The target is ATP synthase subunit delta from a Gemmatimonadaceae bacterium.

Target sequence: MRDTTIARNYAEALLTLAQRAQDTARWGKMLADVAAAMGSDLTLRRFLESPKVEASEKKEIIRKALQDRTPRLMVRFLETLISNRRQMLIPEISTEYFNLLDELEGRIHADVTLAHMPSDEEKSQIAANLTRTLRKTVVPHVRVDPRIVGGVIVKVGDTVMDGSVRKRLTTLRRRMLAGQTPA

Starting nanobody binder, numbered sequentially along the chain: QVQLVETGGGLVQAGGSLRLSCAASGRTSGILTYAWFRQAPGTEREFVALIYWSGSTDYADSVKGRFVISRDNDKNMAYLQMNSLKSEDTAIYYCGASTRVSRANPGSFERYAYWGQGTQVTVSS

Structure prediction before any mutation:
Amino acid sequence: MRDTTIARNYAEALLTLAQRAQDTARWGKMLADVAAAMGSDLTLRRFLESPKVEASEKKEIIRKALQDRTPRLMVRFLETLISNRRQMLIPEISTEYFNLLDELEGRIHADVTLAHMPSDEEKSQIAANLTRTLRKTVVPHVRVDPRIVGGVIVKVGDTVMDGSVRKRLTTLRRRMLAGQTPA
Amino acid sequence: QVQLVETGGGLVQAGGSLRLSCAASGRTSGILTYAWFRQAPGTEREFVALIYWSGSTDYADSVKGRFVISRDNDKNMAYLQMNSLKSEDTAIYYCGASTRVSRANPGSFERYAYWGQGTQVTVSS
């Protein structure tokens, strides 16, 4: 089974180009938009996947769709994927690009499940407390599930931070005094 | 709308194997990603593995080398082959699916819009 190492290598190369262009967020969005088009348009996806379609034909479609709205190096990157028969990895490459961009900018995404809908102020405070506790900029993704036990579930990636972060967040909310944080 | 149904759970001794299946039905065109998550009693649902429509995979460190995810796009099926099972693998296993590219991490529950009801896997020591 192939892992995502190939996609990560392409994402690193693209991020390097985007850093030199000082436009990393926009280049990420452009890649994600291409991936979204492949996901929503089965005809386009099958065209790009087919070994019976010449690489030059696939490149022409990409060039015509993007040349007037997309930097030349980004278009060349997509054409290189087609030449290497890796264009079907574009969704994975998009995901890895944003993972790398988040690492570069000290940003992490947290899934926060709450028993009750938070106010805007409570959401901001949750983000601030998580940012302080995790020492990285936290972008919270809040979901409400009244069936949860304990009132707050916090998940970062596929691992582990939820138990100790949840305890610290609950403790900080209760104490009100000086925001004492267990170390 | 997409419906997901898991099968293949059961009781197995440590060191044994099981194969889980996830059947997708409904509007299944455009399913980009299938994933398996699991939830043990008293814990949060945790990521196990994902597979893109291209065949690319990713695994949680705790299952790498022991579990293999696969998919059959023509049959709208995803599978999880679980080998060398340990007592720590005991959980309800859930199939998730996504039809959209997401900026959320692969292990994020927010990434997957569709979920099955789960199938119990119990590993006895």
């Amino acid at each position: 089974m192939r892992d995502t190492t190939i996609a990560r290598n392409y994402a690193e190369a693209l991020l390097t180009l985007a850093q030199r262009a000082q436009d990393t967020a926009r280049w990420g969005k452009m890649l994600a938009d291409v991936a979204a088009a492949m996901g929503s348009d089965l005809t386009l996806r099958r065209f790009l996947e087919s070994p019976k379609v010449e690489a030059s034909e696939k490149k022409e479609i990409i060039r015509k769709a993007l040349q007037d709205r997309t930097p030349r190096l980004m278009v060349r990157f997509l054409e290189t994927l087609i030449s290497n028969r890796r264009q079907m990895l574009i969704p994975e490459i998009s995901t890895e690009y944003f993972n790398l961009l988040d690492e570069l900018e000290g940003r992490i995404h947290a899934d926060v499940t709450l028993a009750h809908m938070p106010s805007d102020e409570e959401k901001s405070q949750i983000a601030a407390n998580l940012t302080r506790t995790l020492r990285k900029t936290v972008v919270p993704h809040v979901r409400v599930d009244p069936r949860i036990v304990g009132g707050v579930i916090v998940k970062v990636g596929d691992t582990v931070m939820d138990g100790s972060v949840r305890k610290r967040l609950t403790t900080l909310r209760r104490r009100m005094l000086a925001g004492q944080t267990p170390a | 709308q997409v419906q997901l149904v898991e099968t293949g759970g059961g009781l197995v001794q440590a060191g044994g194997s099981l194969r889980l299946s996830c059947a997708a039905s409904g509007r299944t065109s455009g399913i980009l990603t299938y994933a398996w998550f699991r939830q043990a009693p008293g814990t949060e649902r945790e990521f196990v593995a994902l597979i893109y429509w291209s065949g690319s995979t990713d695994y949680a460190d705790s299952v790498k080398g022991r579990f293999v995810i696969s998919r059959d796009n023509d049959k709208n099926m995803a599978y999880l082959q679980m080998n060398s099972l340990k007592s720590e693998d005991t959980a309800i296993y859930y199939c998730g699916a996504s039809t959209r590219v997401s900026r959320a991490n692969p292990g994020s529950f927010e990434r997957y819009a569709y979920w099955g009801q789960g199938t119990q896997v119990t590993v006895s020591s």

All structures and outcomes here are computed predictions, and real binding may differ.

## S54W and S56Q

Predicted status of S54W with S56Q: affinity greatly diminished versus the starting design. In the binder's CDR2 loop, S54 and S56 both hydrogen-bond to target E92. The replacements remove these short hydroxyl side chains, well suited to a carboxylate, and the candidate has no reliable pose. Either change could be responsible.

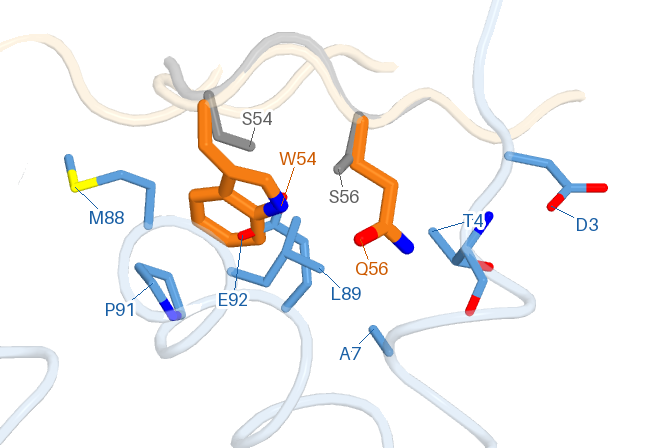
S54W and S56Q are overlaid on the earlier pose near target L89 and E92, with old side chains gray, new ones orange and target residues blue. These views use one predicted model apiece and draw its polar contacts as dashes; the text follows the consensus of the predictions, so the two can differ.

## S54R

The S54R candidate is predicted to engage the target far less strongly than the best design so far, still the starting one. Arginine might seem a natural partner for target E92, but no convincing complex forms. Its long side chain probably cannot reproduce serine's close-range hydrogen bond.

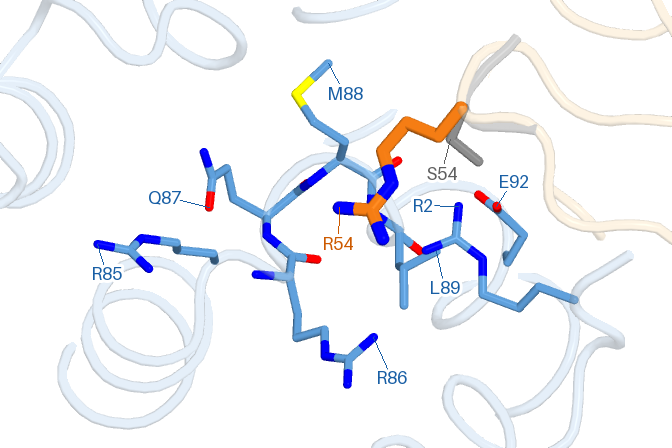
S54R is overlaid on the earlier pose near target R86, M88 and E92.

## Y52K

The Y52K candidate shows much poorer predicted binding. Y52, in CDR2, lies against target P91 and E92 and hydrogen-bonds to T95. With lysine, the binder's placement becomes uncertain, suggesting that a flexible, charged chain cannot stand in for the broad ring and its hydroxyl.

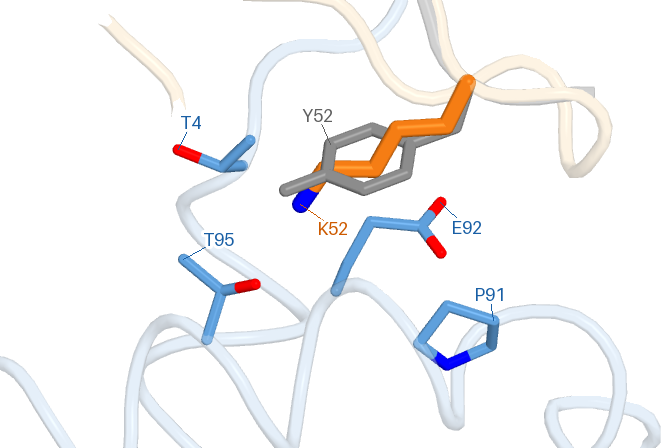
Y52K is overlaid on the earlier pose beside target P91, E92 and T95.

## S54N

With S54N, modelled binding comes out far weaker than for the best design so far. Asparagine could in principle donate serine's hydrogen bond to target E92, yet the candidate finds no dependable pose. Tryptophan, arginine and asparagine are all larger than serine, so room here may be limited.

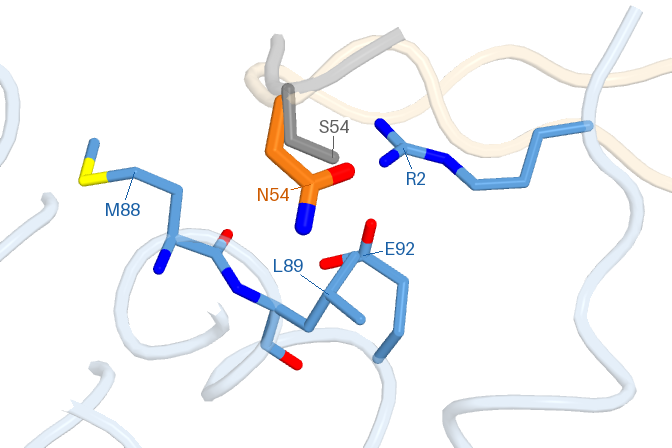
S54N is overlaid on the earlier pose near target M88, L89 and E92.

## T57S

Judged against the best design so far, the T57S candidate's predicted hold on the target is firmer. T57, in CDR2, only grazes target R2 and T4, whereas S57 forms a backbone-to-backbone hydrogen bond with target M1. Elsewhere, binder S29 gains contact with target L42, and binder V101 with target P91. Dropping threonine's methyl group may let the loop settle against the target's N-terminus. T57S is carried forward.

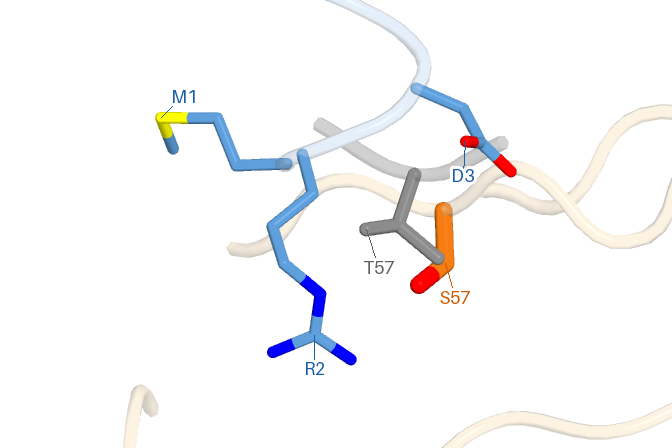
T57S is shown beside target M1, R2 and D3.

## S56V

Of the best design so far and the S56V candidate, the better predicted binder is the former, by a wide margin. Binder S56 touches target D3 and E92 and hydrogen-bonds to E92. Valine has no hydroxyl to offer this acidic patch, which likely explains why no clear pose emerges.

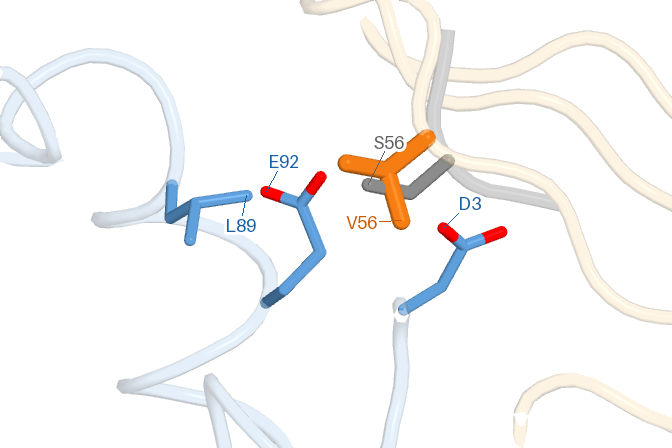
S56V is shown near target D3, L89 and E92.

## S29T and L32A

Predicted status of S29T with L32A: affinity sharply diminished versus the best design so far. In CDR1, S29 rests on target L42 and makes a backbone hydrogen bond to target R45, while L32 meets target P91. Threonine adds a branch and alanine removes nonpolar surface. Together they leave the complex poorly defined, and their effects cannot be separated.

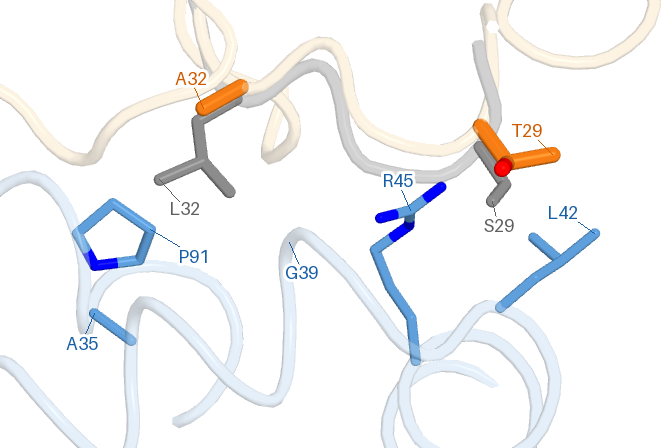
S29T and L32A are shown near target L42, R45 and P91.

## W53R

The W53R candidate is expected to engage the target much less strongly than the best design so far. W53, in CDR2, nestles against target M38, G39, R45, M88 and P91 and hydrogen-bonds to the M88 backbone. Arginine yields no trustworthy pose, plausibly because it brings positive charge near target R45 and lacks the large ring that suits this mostly nonpolar surface.

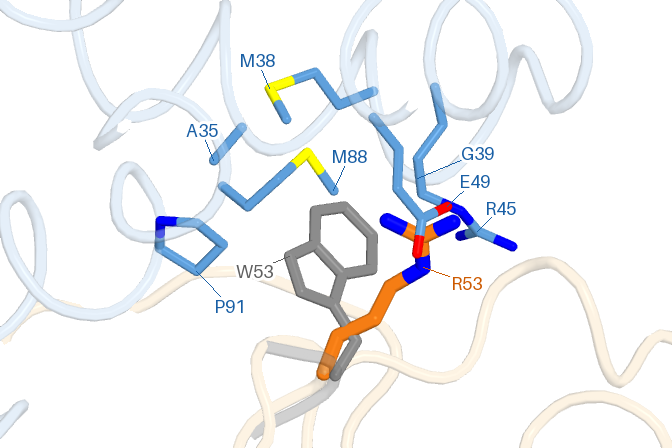
W53R is overlaid on the earlier pose among target M38, R45, M88 and P91.

## S56T and F109D

The candidate with S56T and F109D shows better predicted binding. Binder T56 keeps the hydrogen bond to target E92 and touches T4 instead of D3. In CDR3, F109 lies against target D111 and R143, whereas D109 forms a salt bridge with R143. Binder S57 now touches target M1 and pairs its backbone with R2.

These gains appear to outweigh the negative charges of binder D109 and E110 sitting near target D111. Neither replacement can be credited alone, and both are carried forward.

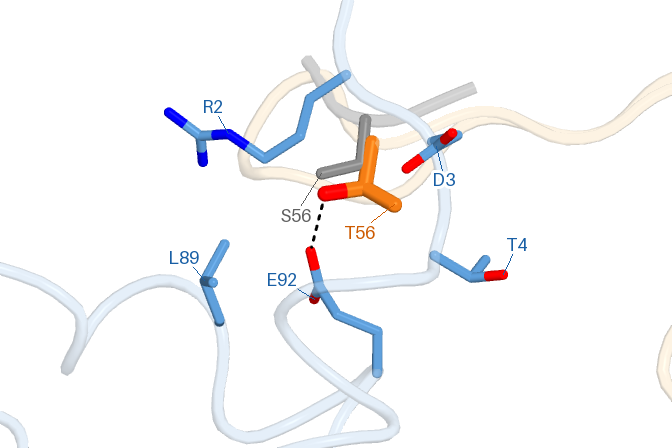
S56T is shown near target D3, T4 and E92.

## L32Y

With L32Y, computed binding comes out much weaker than for the best design so far. Binder L32 now only brushes target A35 and G39. Tyrosine might seem able to extend that contact, but the candidate cannot be placed with confidence. The ring may crowd the target helix.

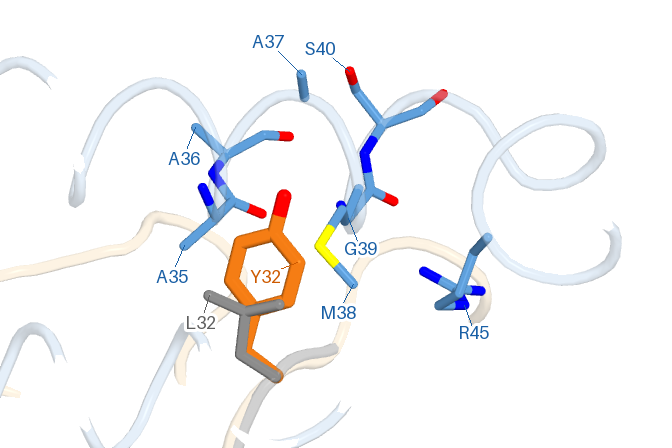
L32Y is overlaid on the earlier pose beside target A35, G39 and R45.

## S29Q

Judged against the best design so far, the S29Q candidate's predicted hold is far looser. Binder Q29 makes the same backbone hydrogen bond to target R45 as serine does, so the contacts do not explain the drop.

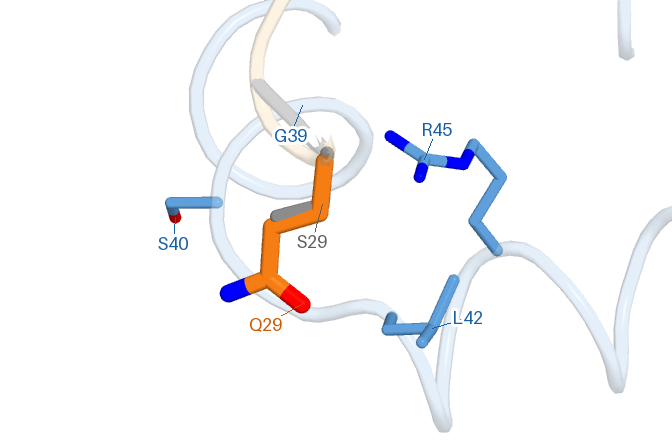
S29Q is shown near target G39, L42 and R45.

## T56V

Between the T56V candidate and the best design so far, the latter is by far the better predicted binder. Valine has nearly threonine's shape, with a methyl in place of the hydroxyl, so it could plausibly fit against target T4 but cannot hydrogen-bond to E92. As with S56V, no reliable pose results, pointing to the hydroxyl as the key feature.

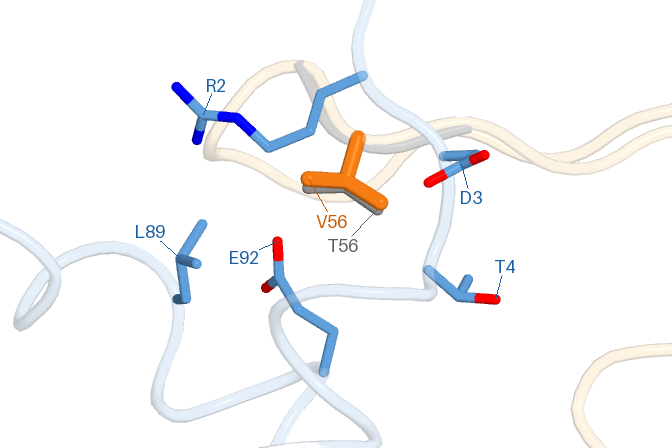
T56V is overlaid on the earlier pose near target T4 and E92.

## P106L

Predicted status of P106L: affinity improved over the best design so far. P106, in CDR3, rests on target T95, while L106 has no consistent target contact. Binder N105 gains contact with target H109, although binder S54 loses target M88, V101 loses target P91, and binder R111 loses its hydrogen bond to target T95.

This exchange does not readily explain the gain. Removing proline's backbone constraint may let CDR3 sit more comfortably. P106L is carried forward.

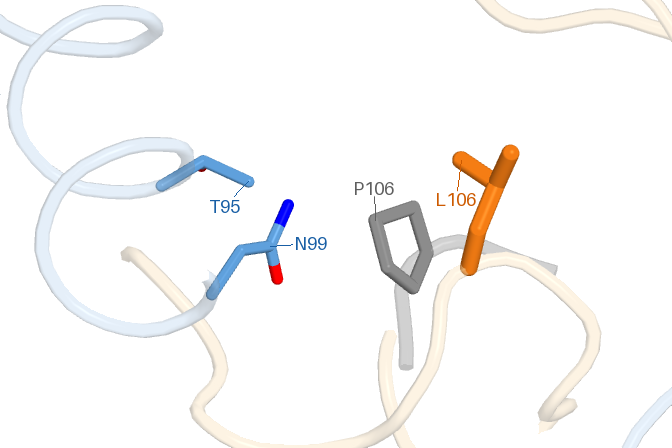
P106L is shown near target T95 and N99.

## S54N and N105I

The candidate with S54N and N105I is modelled as engaging the target far less strongly than the best design so far. Binder S54 hydrogen-bonds to target E92, and binder N105 touches target H109 and hydrogen-bonds to its backbone, which isoleucine's side chain cannot do. The pose becomes uncertain, but S54N has that effect alone, so little can be concluded about N105I.

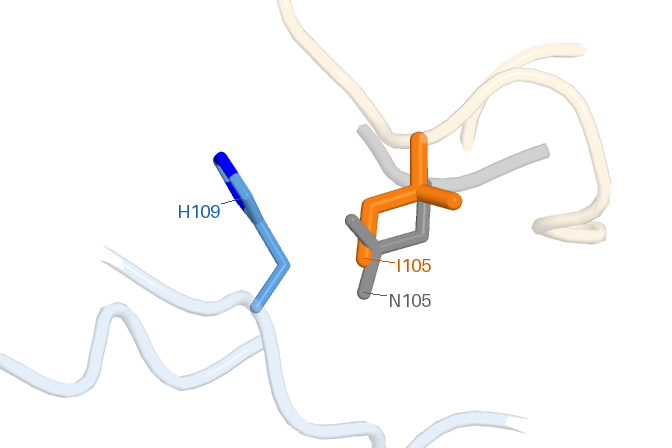
N105I is overlaid on the earlier pose beside target H109.

## Y52L and D109F

The candidate with Y52L and D109F shows much poorer predicted binding, with no well-defined complex. Leucine lacks the ring and hydroxyl that binder Y52 presents to target P91, E92 and T95, and phenylalanine cannot keep D109's salt bridge to target R143. Earlier designs dock with F109, so Y52L is the likelier cause, though it is not tested alone.

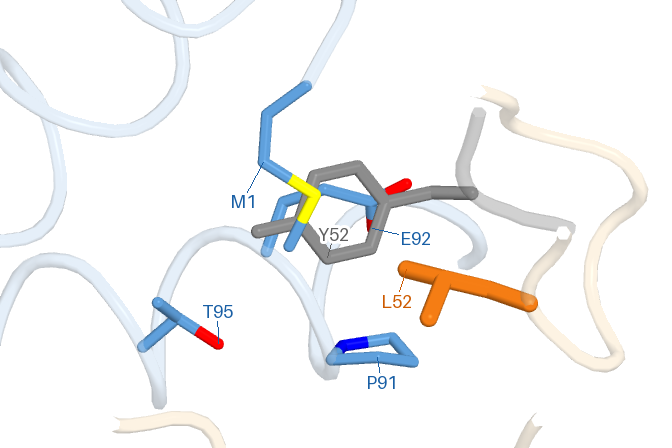
Y52L is shown beside target P91, E92 and T95.

## T56S

With T56S, predicted binding comes out weaker than for the best design so far. Serine keeps the hydrogen bond to target E92 and adds one to D3, but gives up contact with T4. Binder L106 gains contact with target T95, while backbone hydrogen bonds from binder S57 to target R2 and from binder framework R45 to target K155 disappear, as does binder V101's contact with target A32. Threonine's methyl therefore seems to help seat the binder.

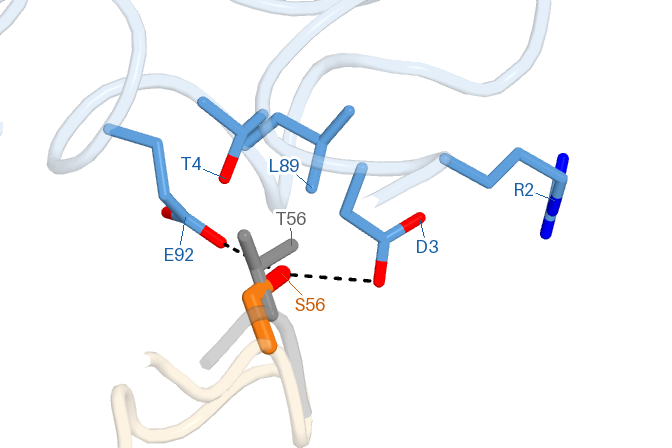
T56S is shown near target D3, T4 and E92.

## V101S

Judged against the best design so far, the V101S candidate's expected hold is looser. V101, in CDR3, fits against target A32, S94 and F98, whereas the smaller, polar serine touches only A35. New contacts arise from binder L32, A104 and L106 to target G39, F98 and T95, respectively, and binder R103 moves away from the like-charged target R107. However, binder R103 and N105 lose their hydrogen bonds to target H109. Valine's nonpolar packing probably anchors the loop.

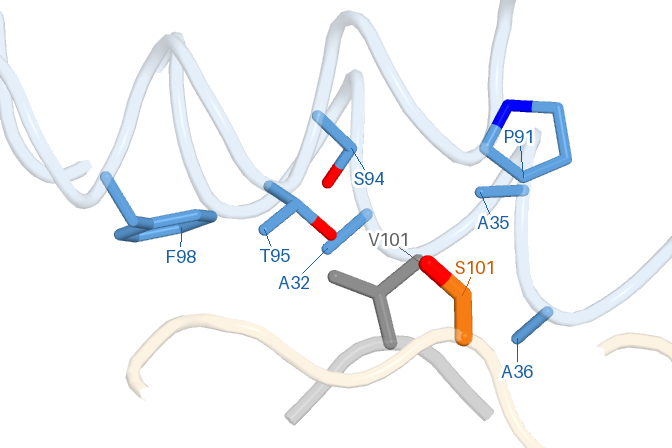
V101S is shown among target A32, A35, S94 and F98.

## S29D and L32S

Of the best design so far and the candidate with S29D and L32S, the former is predicted to bind much better. Binder D29 keeps the backbone hydrogen bond to target R45 and adds contact with L42, while S32 loses leucine's light touch on target A35, G39 and P91. Binder V101 shifts from target A32 and S94 toward P91, and binder R45 loses its hydrogen bond to target K155. The binder may be seated less well, but neither replacement can be singled out.

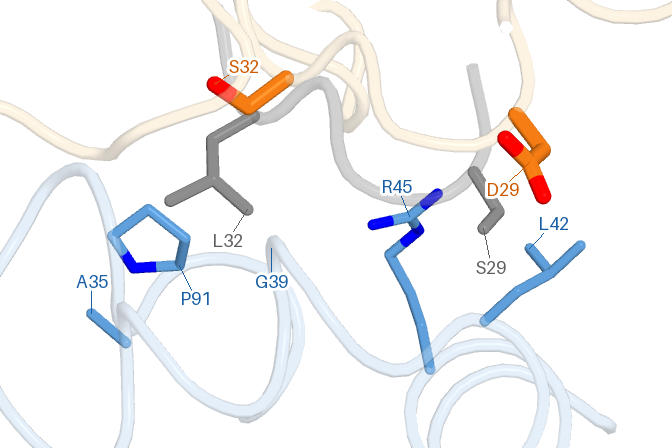
S29D and L32S are shown near target A35, L42, R45 and P91.

## What the predictions favor

The best design overall carries S56T, T57S, P106L and F109D. It has a confidently modelled interface and is predicted to bind far better than the starting design.

Final sequence: QVQLVETGGGLVQAGGSLRLSCAASGRTSGILTYAWFRQAPGTEREFVALIYWSGTSDYADSVKGRFVISRDNDKNMAYLQMNSLKSEDTAIYYCGASTRVSRANLGSDERYAYWGQGTQVTVSS

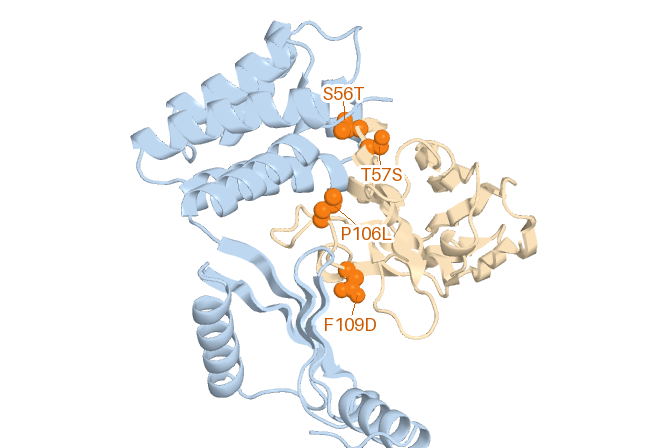
The final complex is shown with the target pale blue, the binder pale orange and the side chains that differ from the start as orange spheres.

The predictions favor a CDR2 with aromatic Y52 on target P91, E92 and T95, and W53 on target R45 and M88. Target E92 is best served by small hydroxyl side chains, serine at binder position 54 and threonine at 56. Serine at 57 suits backbone pairing with the target's N-terminus.

In CDR3, they favor nonpolar V101 against target A32, S94 and F98, and leucine over proline at 106. Binder R103, N105, S108, D109 and E110 supply polar contacts to target H109, D111, H141 and R143, though their individual contributions are not isolated.

The predictions argue against larger side chains at binder position 54, losing the hydroxyl at 56, trading the rings at 52 or 53 for positive charges, and serine at 101. In CDR1, S29 and L32 are best kept despite their sparse contacts, since every candidate that alters them fares much worse.